# Tuning a minibinder against GFA

The binder covers a surface made mostly of loops on GFA, the glutathione-dependent formaldehyde-activating protein from Hyphomicrobiales. The site combines a patch of aromatic side chains with polar and charged residues, some of them on a helix.

Target sequence: MTKTIEFKGRCLCGAVVFEGEAPDEPISTCHCKQCRQWGSGPFDAYSLPLKNLQFTAGEDAVKYYESSDFARRGFCSKCGSNLFWHADRYPQWKDRISIAVGALEQPTGLSAGNHIFCAAKADYYEIEDGRPQYAHED

Starting minibinder, 65 residues: SESERLIRRMREGLAAGKSSETLFSMLMELQNEMMDEDDPEIRREFREASREFLRVAAARKAAEQ

A model of the two together, with the target as the first chain:
């Protein structure tokens, strides 16, 4: 059975507003250094098909930083909110997007999934929530 | 260096035909290591390996159609 959720989200200032309906993929938490540097902490992400994400306001306020040869990070140009990760140049994932789950309105209907890239975890916190931990991906 | 080791592993994985998912995991690990890499030759090798991976990934995606 494929279960979906309806989501709504926005940046901190409210200029960027989005919504959609997509499979209830578990939230991943990435501990890599790039994610920690971008958001000042591990990146909690909801991955979904890009076509299922619809902007209802402020799409033109979203700016992208090309963080690598294969991916970009989206943020609100007015308030700086971290909103998206998109591997737009990796063919297998270019049609998917990851939403920073802090931008989602509660309740989300999502469940916690795996910790990934735990080999890159910083020394100033511990992971104690009992979720599966992977040194790298998976 | 650890960067050089990871680049070699990725190139070996490319030659061995490992899955795109496995290679992408290697690329992400390498990207994290490269954040502290200052050697311009090693950075160039990383870009070359990354671009080769993307070409292989594109070819595999096209073949799925």
């Amino acid at each position: 059975m494929t279960k979906t959720i309806e989501f709504k989200g926005r940046c901190l200032c409210g200029a960027v507003v989005f919504e959609g309906e997509a499979p209830d993929e578990p939230i991943s938490t990435c501990h890599c250094k790039q994610c920690r540097q971008w958001g000042s902490g591990p990146f909690d992400a909801y991955s979904l098909p890009l076509k299922n994400l619809q902007f209802t306001a402020g799409e033109d306020a979203v700016k992208y930083y090309e963080s690598s040869d294969f991916a970009r990070r989206g943020f609100c140009s007015k308030c700086g909110s971290n909103l998206f990760w998109h591997a737009d140049r990796y063919p297998q994932w270019k049609d998917r997007i990851s939403i920073a789950v802090g931008a989602l309105e509660q309740p989300t209907g999502l469940s916690a999934g795996n910790h990934i890239f735990c080999a890159a975890k910083a020394d100033y916190y511990e992971i104690e929530d009992g979720r599966p931990q992977y040194a790298h991906e998976d | 260096s650890e960067s050089e080791r990871l680049i070699r592993r990725m190139r070996e994985g490319l030659a061995a035909g490992k899955s795109s998912e496995t290679l992408f995991s290697m690329l992400m690990e390498l990207q994290n290591e490269m954040m502290d890499e200052d050697d311009p030759e090693i950075r160039r090798e990383f870009r070359e390996a990354s671009r080769e991976f993307l070409r292989v990934a594109a070819a595999r995606k096209a073949a799925e159609q």

At the start, binder residues F24, L27, M28 and Q31 of helix 2, with F53 and L54 of helix 3, cover the target's aromatic F70, Y90, W93 and F117. Helix 2 also reaches the target's K33, Q34, H136 and E137.

All structures and binding outcomes here are model predictions, so experiments might show something different. Each variant is made from, and compared with, the working design, meaning the best one so far.

## 1. K61Y

Is the predicted binding of the K61Y variant stronger or weaker?

Much weaker. In helix 3, the binder's K61 rests against target P91. With a rigid, uncharged tyrosine replacing that flexible lysine, the binder cannot be placed reliably on the target, so there are no trustworthy contacts to explain the loss. The starting sequence remains the working design.

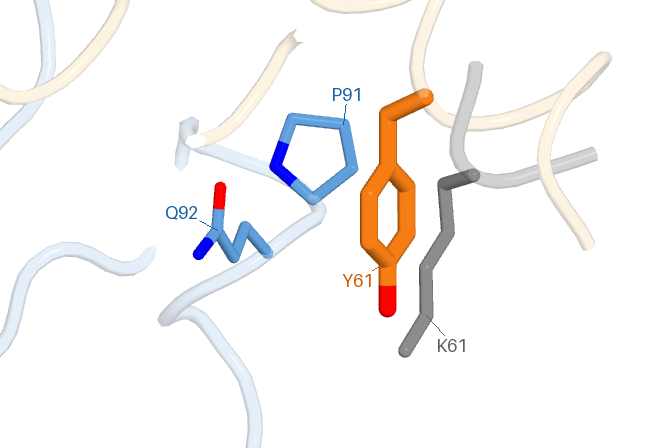
K61Y beside target P91 and Q92, with the old side chain in gray, the new one in orange and target residues in blue. Dashes in these pictures mark polar contacts in a single prediction; the text follows the consensus of the predictions, so the two can differ.

## 2. N32E and S50N

Is the variant with N32E and S50N expected to enhance binding?

No, it reduces predicted binding. In helix 2, the binder's E32 keeps asparagine's hydrogen bond to the backbone of target K33 and now lies against target C32, K33 and A120. In helix 3, N50 presses on target D69, which serine only grazed. These added contacts do not explain the decline, and neither replacement can be blamed alone. Both are dropped.

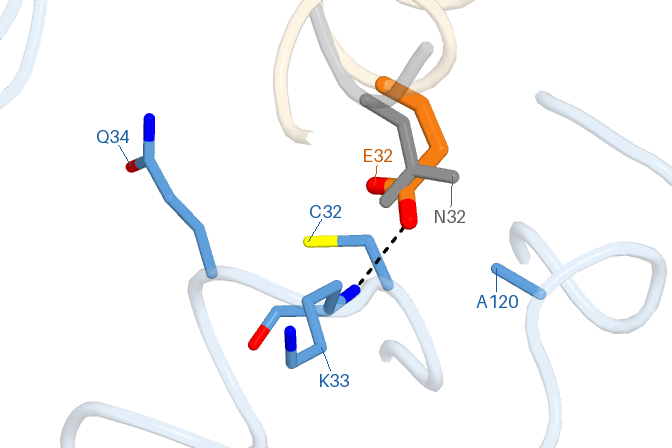
N32E with target C32, K33, Q34 and A120.

## 3. S20A and E29Y

Do S20A and E29Y make this a better or a worse binder?

A worse one, by prediction. Binder position 20 bonds to target Y90 through its backbone, so alanine preserves that link. The binder's Y29 still touches target H136 but loses glutamate's hydrogen bond to it, while binder F53 leaves target Y90. Those losses may outweigh new contacts made by binder E21 and F24. Neither replacement is kept.

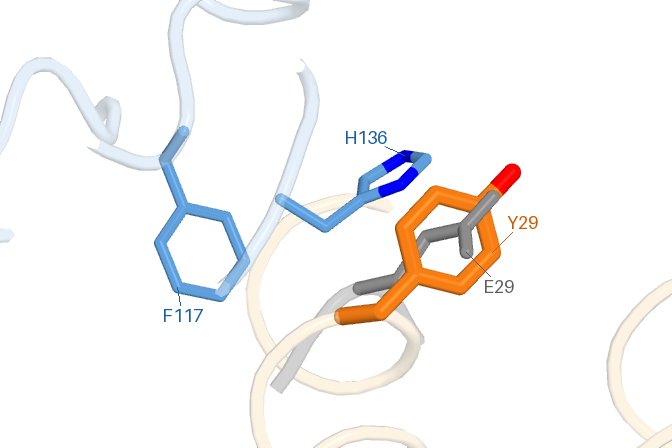
E29Y near target F117 and H136.

## 4. E21P

How does E21P change binding to the target?

It erodes predicted binding. Near the start of helix 2, the binder's E21 only brushes target Y90 and E137, whereas proline settles against target W93. Binder S20 and F24 gain contacts, but A57 loses its backbone hydrogen bond to target Q92. This mixed exchange offers no clear cause, and the working design is unchanged.

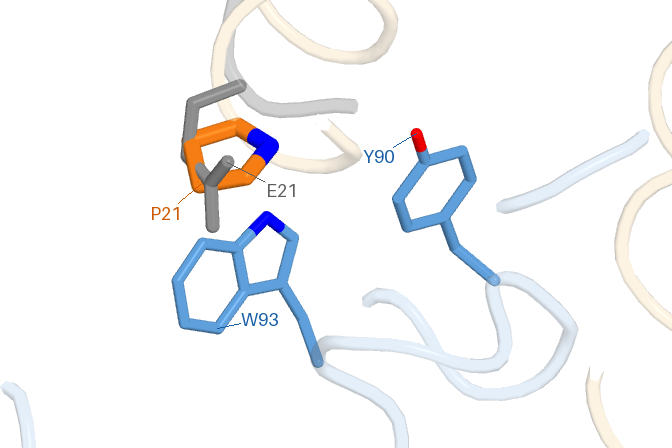
E21P beside target Y90 and W93.

## 5. L54V

What is the binding outcome of L54V?

A predicted reduction. The binder's L54 reaches from helix 3 onto the rings of target F70 and Y90. Valine hardly meets them, probably because it is too short to fill that hydrophobic space. Hydrogen bonds from binder E29 to target H136 and from binder A57 to target Q92 also disappear. Leucine stays.

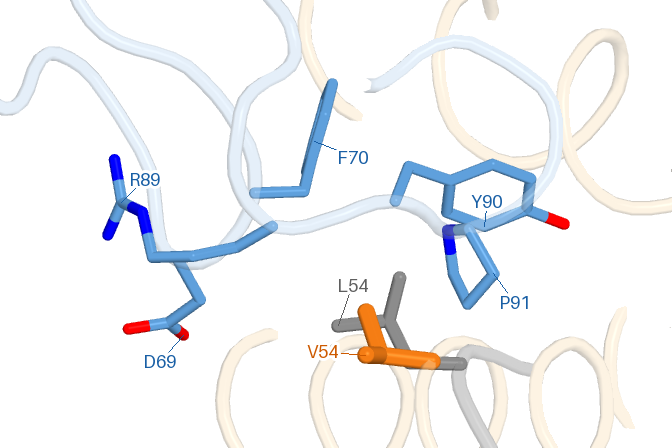
L54V among target D69, F70, R89, Y90 and P91.

## 6. N32D and R47H

Which word fits binding with N32D and R47H: stronger or weaker?

Stronger, as modelled. The binder's D32 lies against target F117, whereas asparagine bonded to the backbone of target K33. In helix 3, H47 forms a hydrogen bond with target D69, which arginine scarcely touched, and binder S50 now bonds to it too. Satisfying this carboxylate may offset binder M28's lost contact with target F70, though the replacements' effects cannot be separated. Both enter the working design.

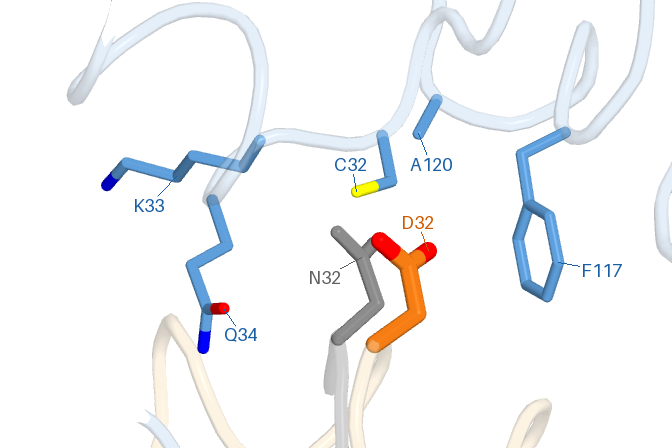
N32D with target C32, K33, Q34, F117 and A120.

## 7. E21P and E29H

Does the variant with E21P and E29H enhance binding?

Yes, it enhances predicted binding. In the working design, E29 touches target H136 without a hydrogen bond. Histidine, which can donate or accept one, makes both the contact and the bond. Binder P21 only skims target Y90, as glutamate did, and binder Q31 lets go of target S68 and F70.

Since E21P alone was unfavorable earlier, H29 is the likelier contributor, but it is not tested by itself. Both replacements are carried forward.

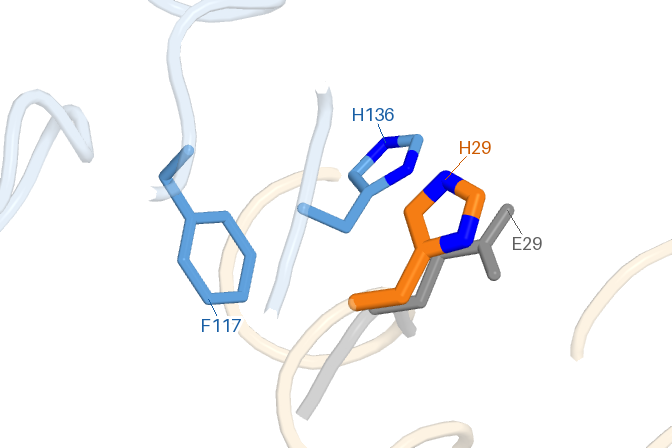
E29H next to target F117 and H136.

## 8. M28R and K61Y

Is the binder better or worse with M28R and K61Y?

It is predicted to be far worse. The binder's M28 now nestles among target F70, W93, F117 and E137. Arginine loses the W93 contact and brings a charge into largely aromatic surroundings. Binder Y61 touches target Q92 as well as P91, while binder D32 stops packing against target K33. K61Y was already very unfavorable alone, so arginine's share is unknown. Both are discarded.

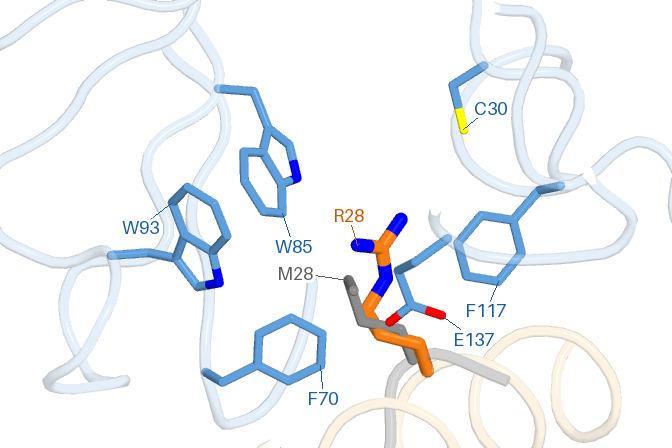
M28R among target C30, F70, W85, W93, F117 and E137.

## 9. H29W

What does H29W do to binding?

It sharply erodes computed binding. Tryptophan still leans on target H136, but histidine's hydrogen bond is gone. Nearby, binder M28 parts from target W93 and E137, and binder D32 from target F117, although binder F24 and L27 gain contacts. The larger ring may both spoil the polar pairing and shift helix 2. H29 stays.

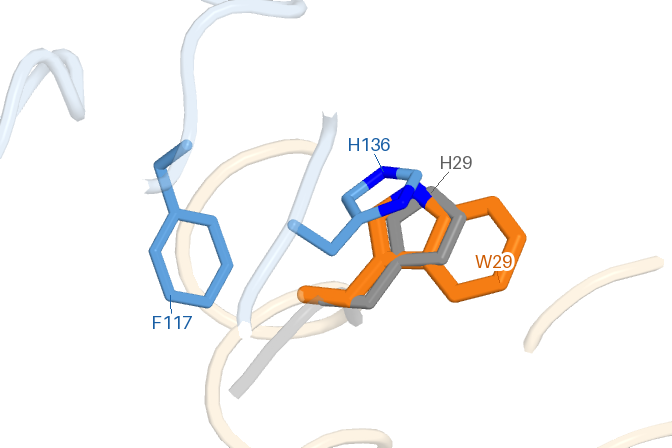
H29W beside target F117 and H136.

## 10. K61Y

What is the outcome of K61Y in the current working design?

A large reduction in predicted binding. Tyrosine keeps lysine's contact with target P91 and adds target Q92. On helix 2, however, M28 separates from target W93, and D32 no longer packs against target C32 and K33. Binder S25 and Q31 gain contacts, so the size of the drop is hard to explain. Lysine is retained.

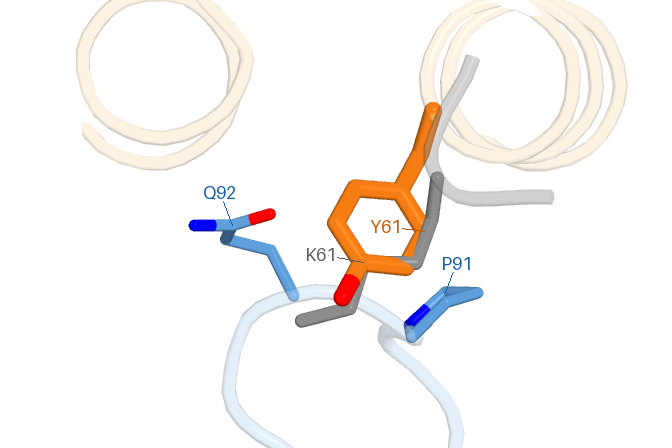
K61Y with target P91 and Q92.

## 11. Q31Y and D32Q

With Q31Y and D32Q, should binding be stronger or weaker?

Weaker, according to the prediction. Where the binder's Q31 made only glancing contact, tyrosine lies against target S68 and F70 and hydrogen-bonds to target D69. Binder Q32 keeps the bond that aspartate now makes to the backbone of target K33, but stops packing against that lysine, and binder D36 loses its salt bridge to it. Loosening this region may cost more than tyrosine adds. Neither replacement is adopted.

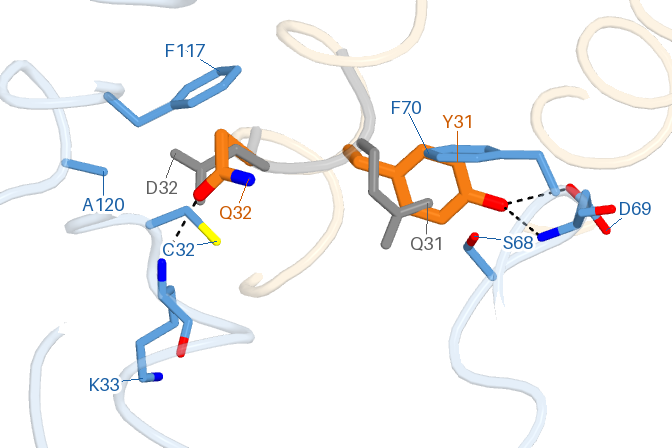
D32Q and Q31Y with target residues including C32, K33, S68, D69 and F70.

## 12. F24L and D36L

Do F24L and D36L together enhance binding?

No, they greatly reduce modelled binding. The binder's L24 still reaches target F70, Y90 and W93, though it has no ring to set against theirs. At binder position 36, leucine cannot form aspartate's salt bridge with target K33 and finds no lasting partner. Either the missing ring or the missing charge could matter. The working design keeps F24 and D36.

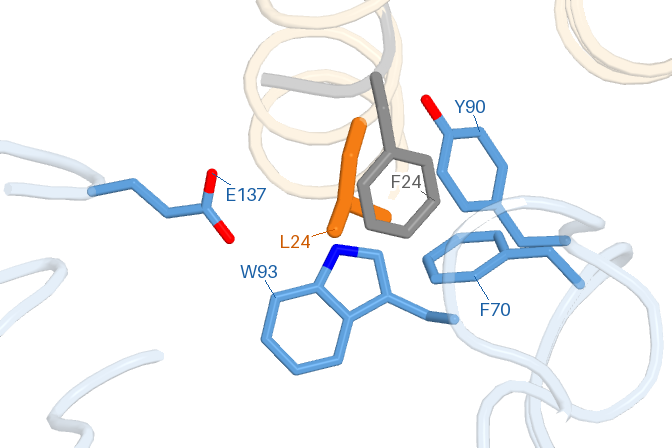
F24L among target F70, Y90, W93 and E137.

## 13. H29Y and Q31M

Do H29Y and Q31M yield a better or a worse binder?

A worse binder, as computed. Binder M31 gains contact with target F70, but binder Y29 touches target H136 without histidine's hydrogen bond. Contacts of binder M28 with target W93 and binder D32 with target C32 also lapse. The missing bond echoes E29Y and H29W, suggesting that touching H136 is not enough, although methionine may share the blame. Both are set aside.

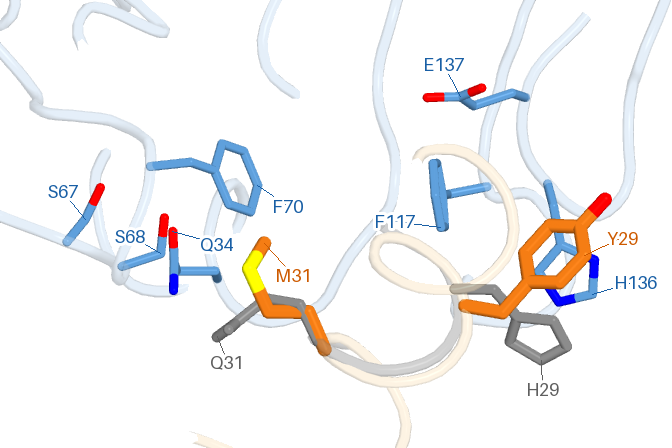
H29Y and Q31M with target residues including Q34, S68, F70, F117 and H136.

## 14. S20L and M35K

How do S20L and M35K affect binding?

They severely erode predicted binding. The binder's L20 lacks the backbone hydrogen bond that serine made to target Y90. Further along helix 2, M35 lay across target K33 and Q34, whereas lysine touches only K33, and binder D36 loses its salt bridge there. A positive charge beside the target's lysine is plausibly unfavorable, but this variant does not isolate it. Neither replacement is kept.

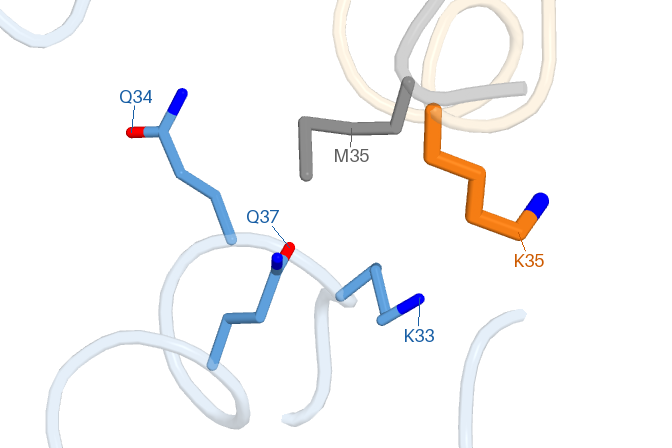
M35K near target K33, Q34 and Q37.

## 15. Q31R and M35E

What binding outcome follows from Q31R and M35E?

A large predicted reduction. Unlike the loosely engaged glutamine, binder R31 lies against target Q34, S68 and F70, and binder E35 preserves methionine's contacts. Both hydrogen-bond to target Q34. However, R31 sits near the like charge of target R73, binder M28 loses target W93 and E137, and binder D32 stops packing against target K33. Repulsion and poorer packing may outweigh the new bonds. The working design stands.

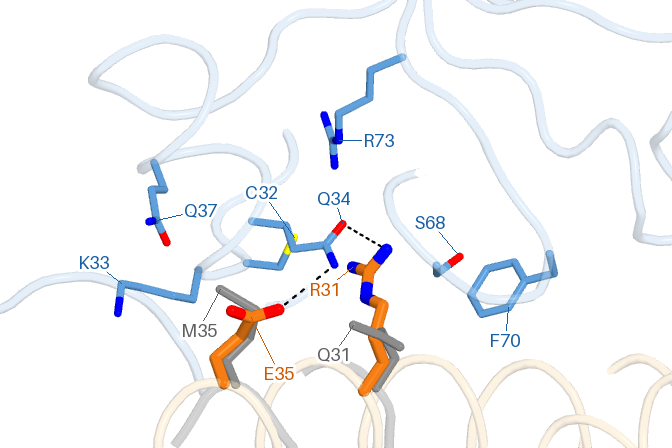
Q31R and M35E with target residues including K33, Q34, S68, F70 and R73.

## 16. Q31D

Is binding stronger or weaker in the Q31D variant?

It is predicted to be stronger. Glutamine only grazed target Q34, S67 and S68, whereas aspartate hydrogen-bonds to Q34 and rests against target F70. Binder D32 adds a bond to the backbone of target Q34, and binder E33 forms a salt bridge with target K33. This polar network appears to outweigh the withdrawal of binder M28 and D32 from target F117. Q31D joins the working design.

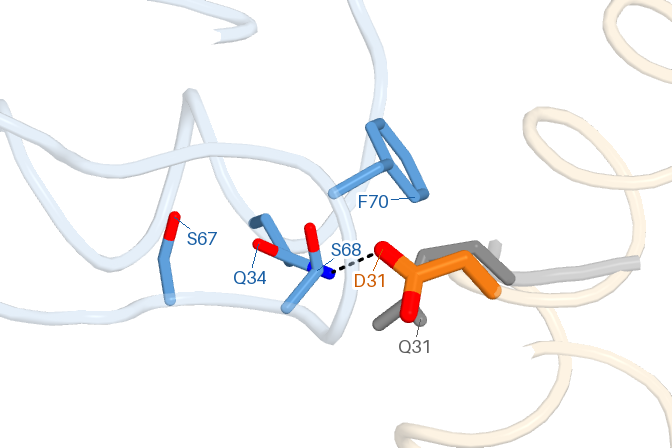
Q31D beside target Q34, S67, S68 and F70.

## 17. S3A and K61Y

Does pairing S3A with K61Y enhance binding?

No, expected binding falls steeply. Binder position 3, in helix 1, has no stable contact with the target as either serine or alanine. Binder Y61 adds target Q92 to lysine's contact with P91, and binder M28 regains target F117. Nothing in these contacts accounts for the drop. Both replacements are left out.

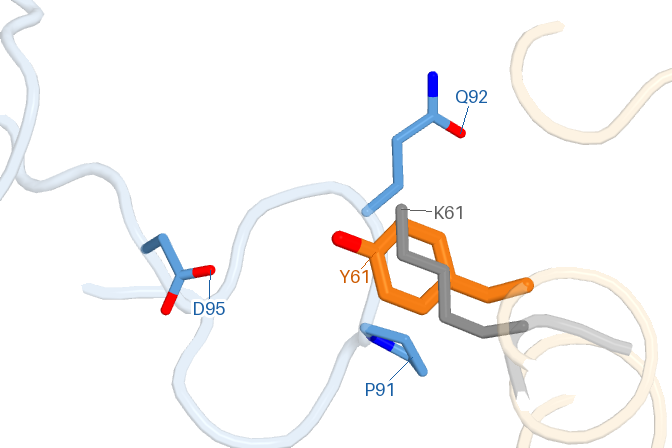
K61Y near target P91, Q92 and D95.

## 18. K61Y

With D31 in place, does K61Y alone give a better or a worse binder?

A worse one, in the model. Tyrosine again touches target P91 and Q92, where lysine met only P91. Binder M28 regains target F117, while binder S25 loses a hydrogen bond to target E137. No lost contact is common to all the K61Y variants, so the cause remains unclear, though lysine's charge or flexibility may matter. K61 stays.

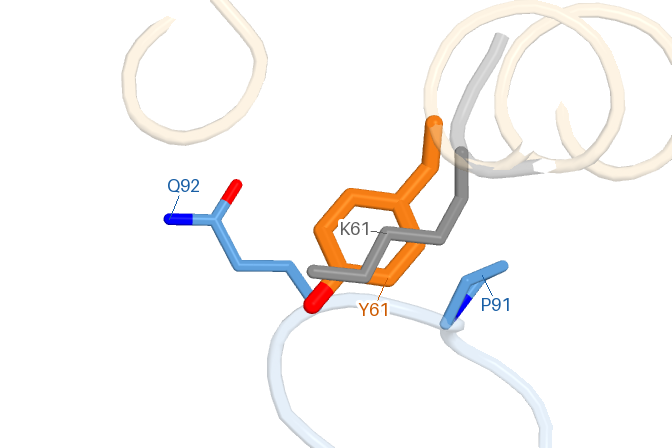
K61Y alongside target P91 and Q92.

## The resulting design

The best design overall is variant 16, which carries E21P, E29H, Q31D, N32D and R47H. It is predicted to bind far better than the start, and its interface is modelled with confidence.

Final sequence: SESERLIRRMREGLAAGKSSPTLFSMLMHLDDEMMDEDDPEIRREFHEASREFLRVAAARKAAEQ

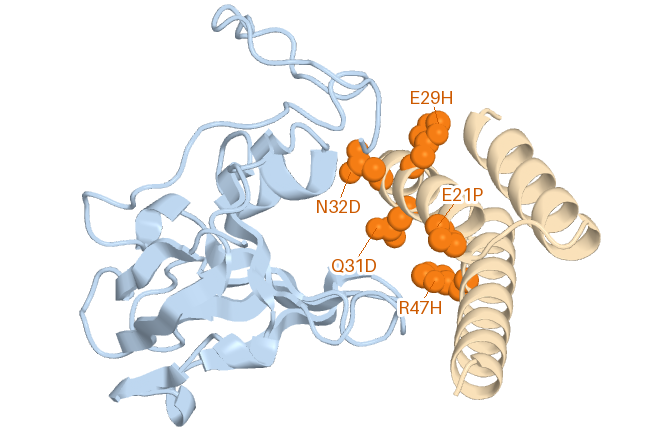
The whole final complex, with the target in pale blue, the binder in pale orange and side chains that differ from the start as orange spheres.

## What this target wants from a binder

The predictions favor a hydrophobic center over target F70, Y90 and W93, supplied by binder F24, L27, M28, F53, L54 and A57. Leucine's reach is preferred to valine's at position 54. The case for F24 and M28 is less direct, since each is replaced only alongside another residue.

Around that center, they favor compact polar partners. Binder D31, D32, E33 and D36 form an acidic cluster at target K33 and Q34, with M35 lying across both. Binder H29 hydrogen-bonds to target H136, S25 to target E137, and the backbone of S20 to target Y90. On helix 3, H47, S50 and R51 offer hydrogen bonds or positive charge to target D69, and K61 rests on target P91.

The predictions disfavor tyrosine at binder position 61 and large aromatics at 29 that give up the hydrogen bond. On the weaker evidence of paired replacements, they also argue against positive charge at 28, 31 or 35, longer side chains at 32, and leucine at 20, 24 or 36. Extra contacts alone are a poor guide, since several variants add them and are still predicted to bind less well.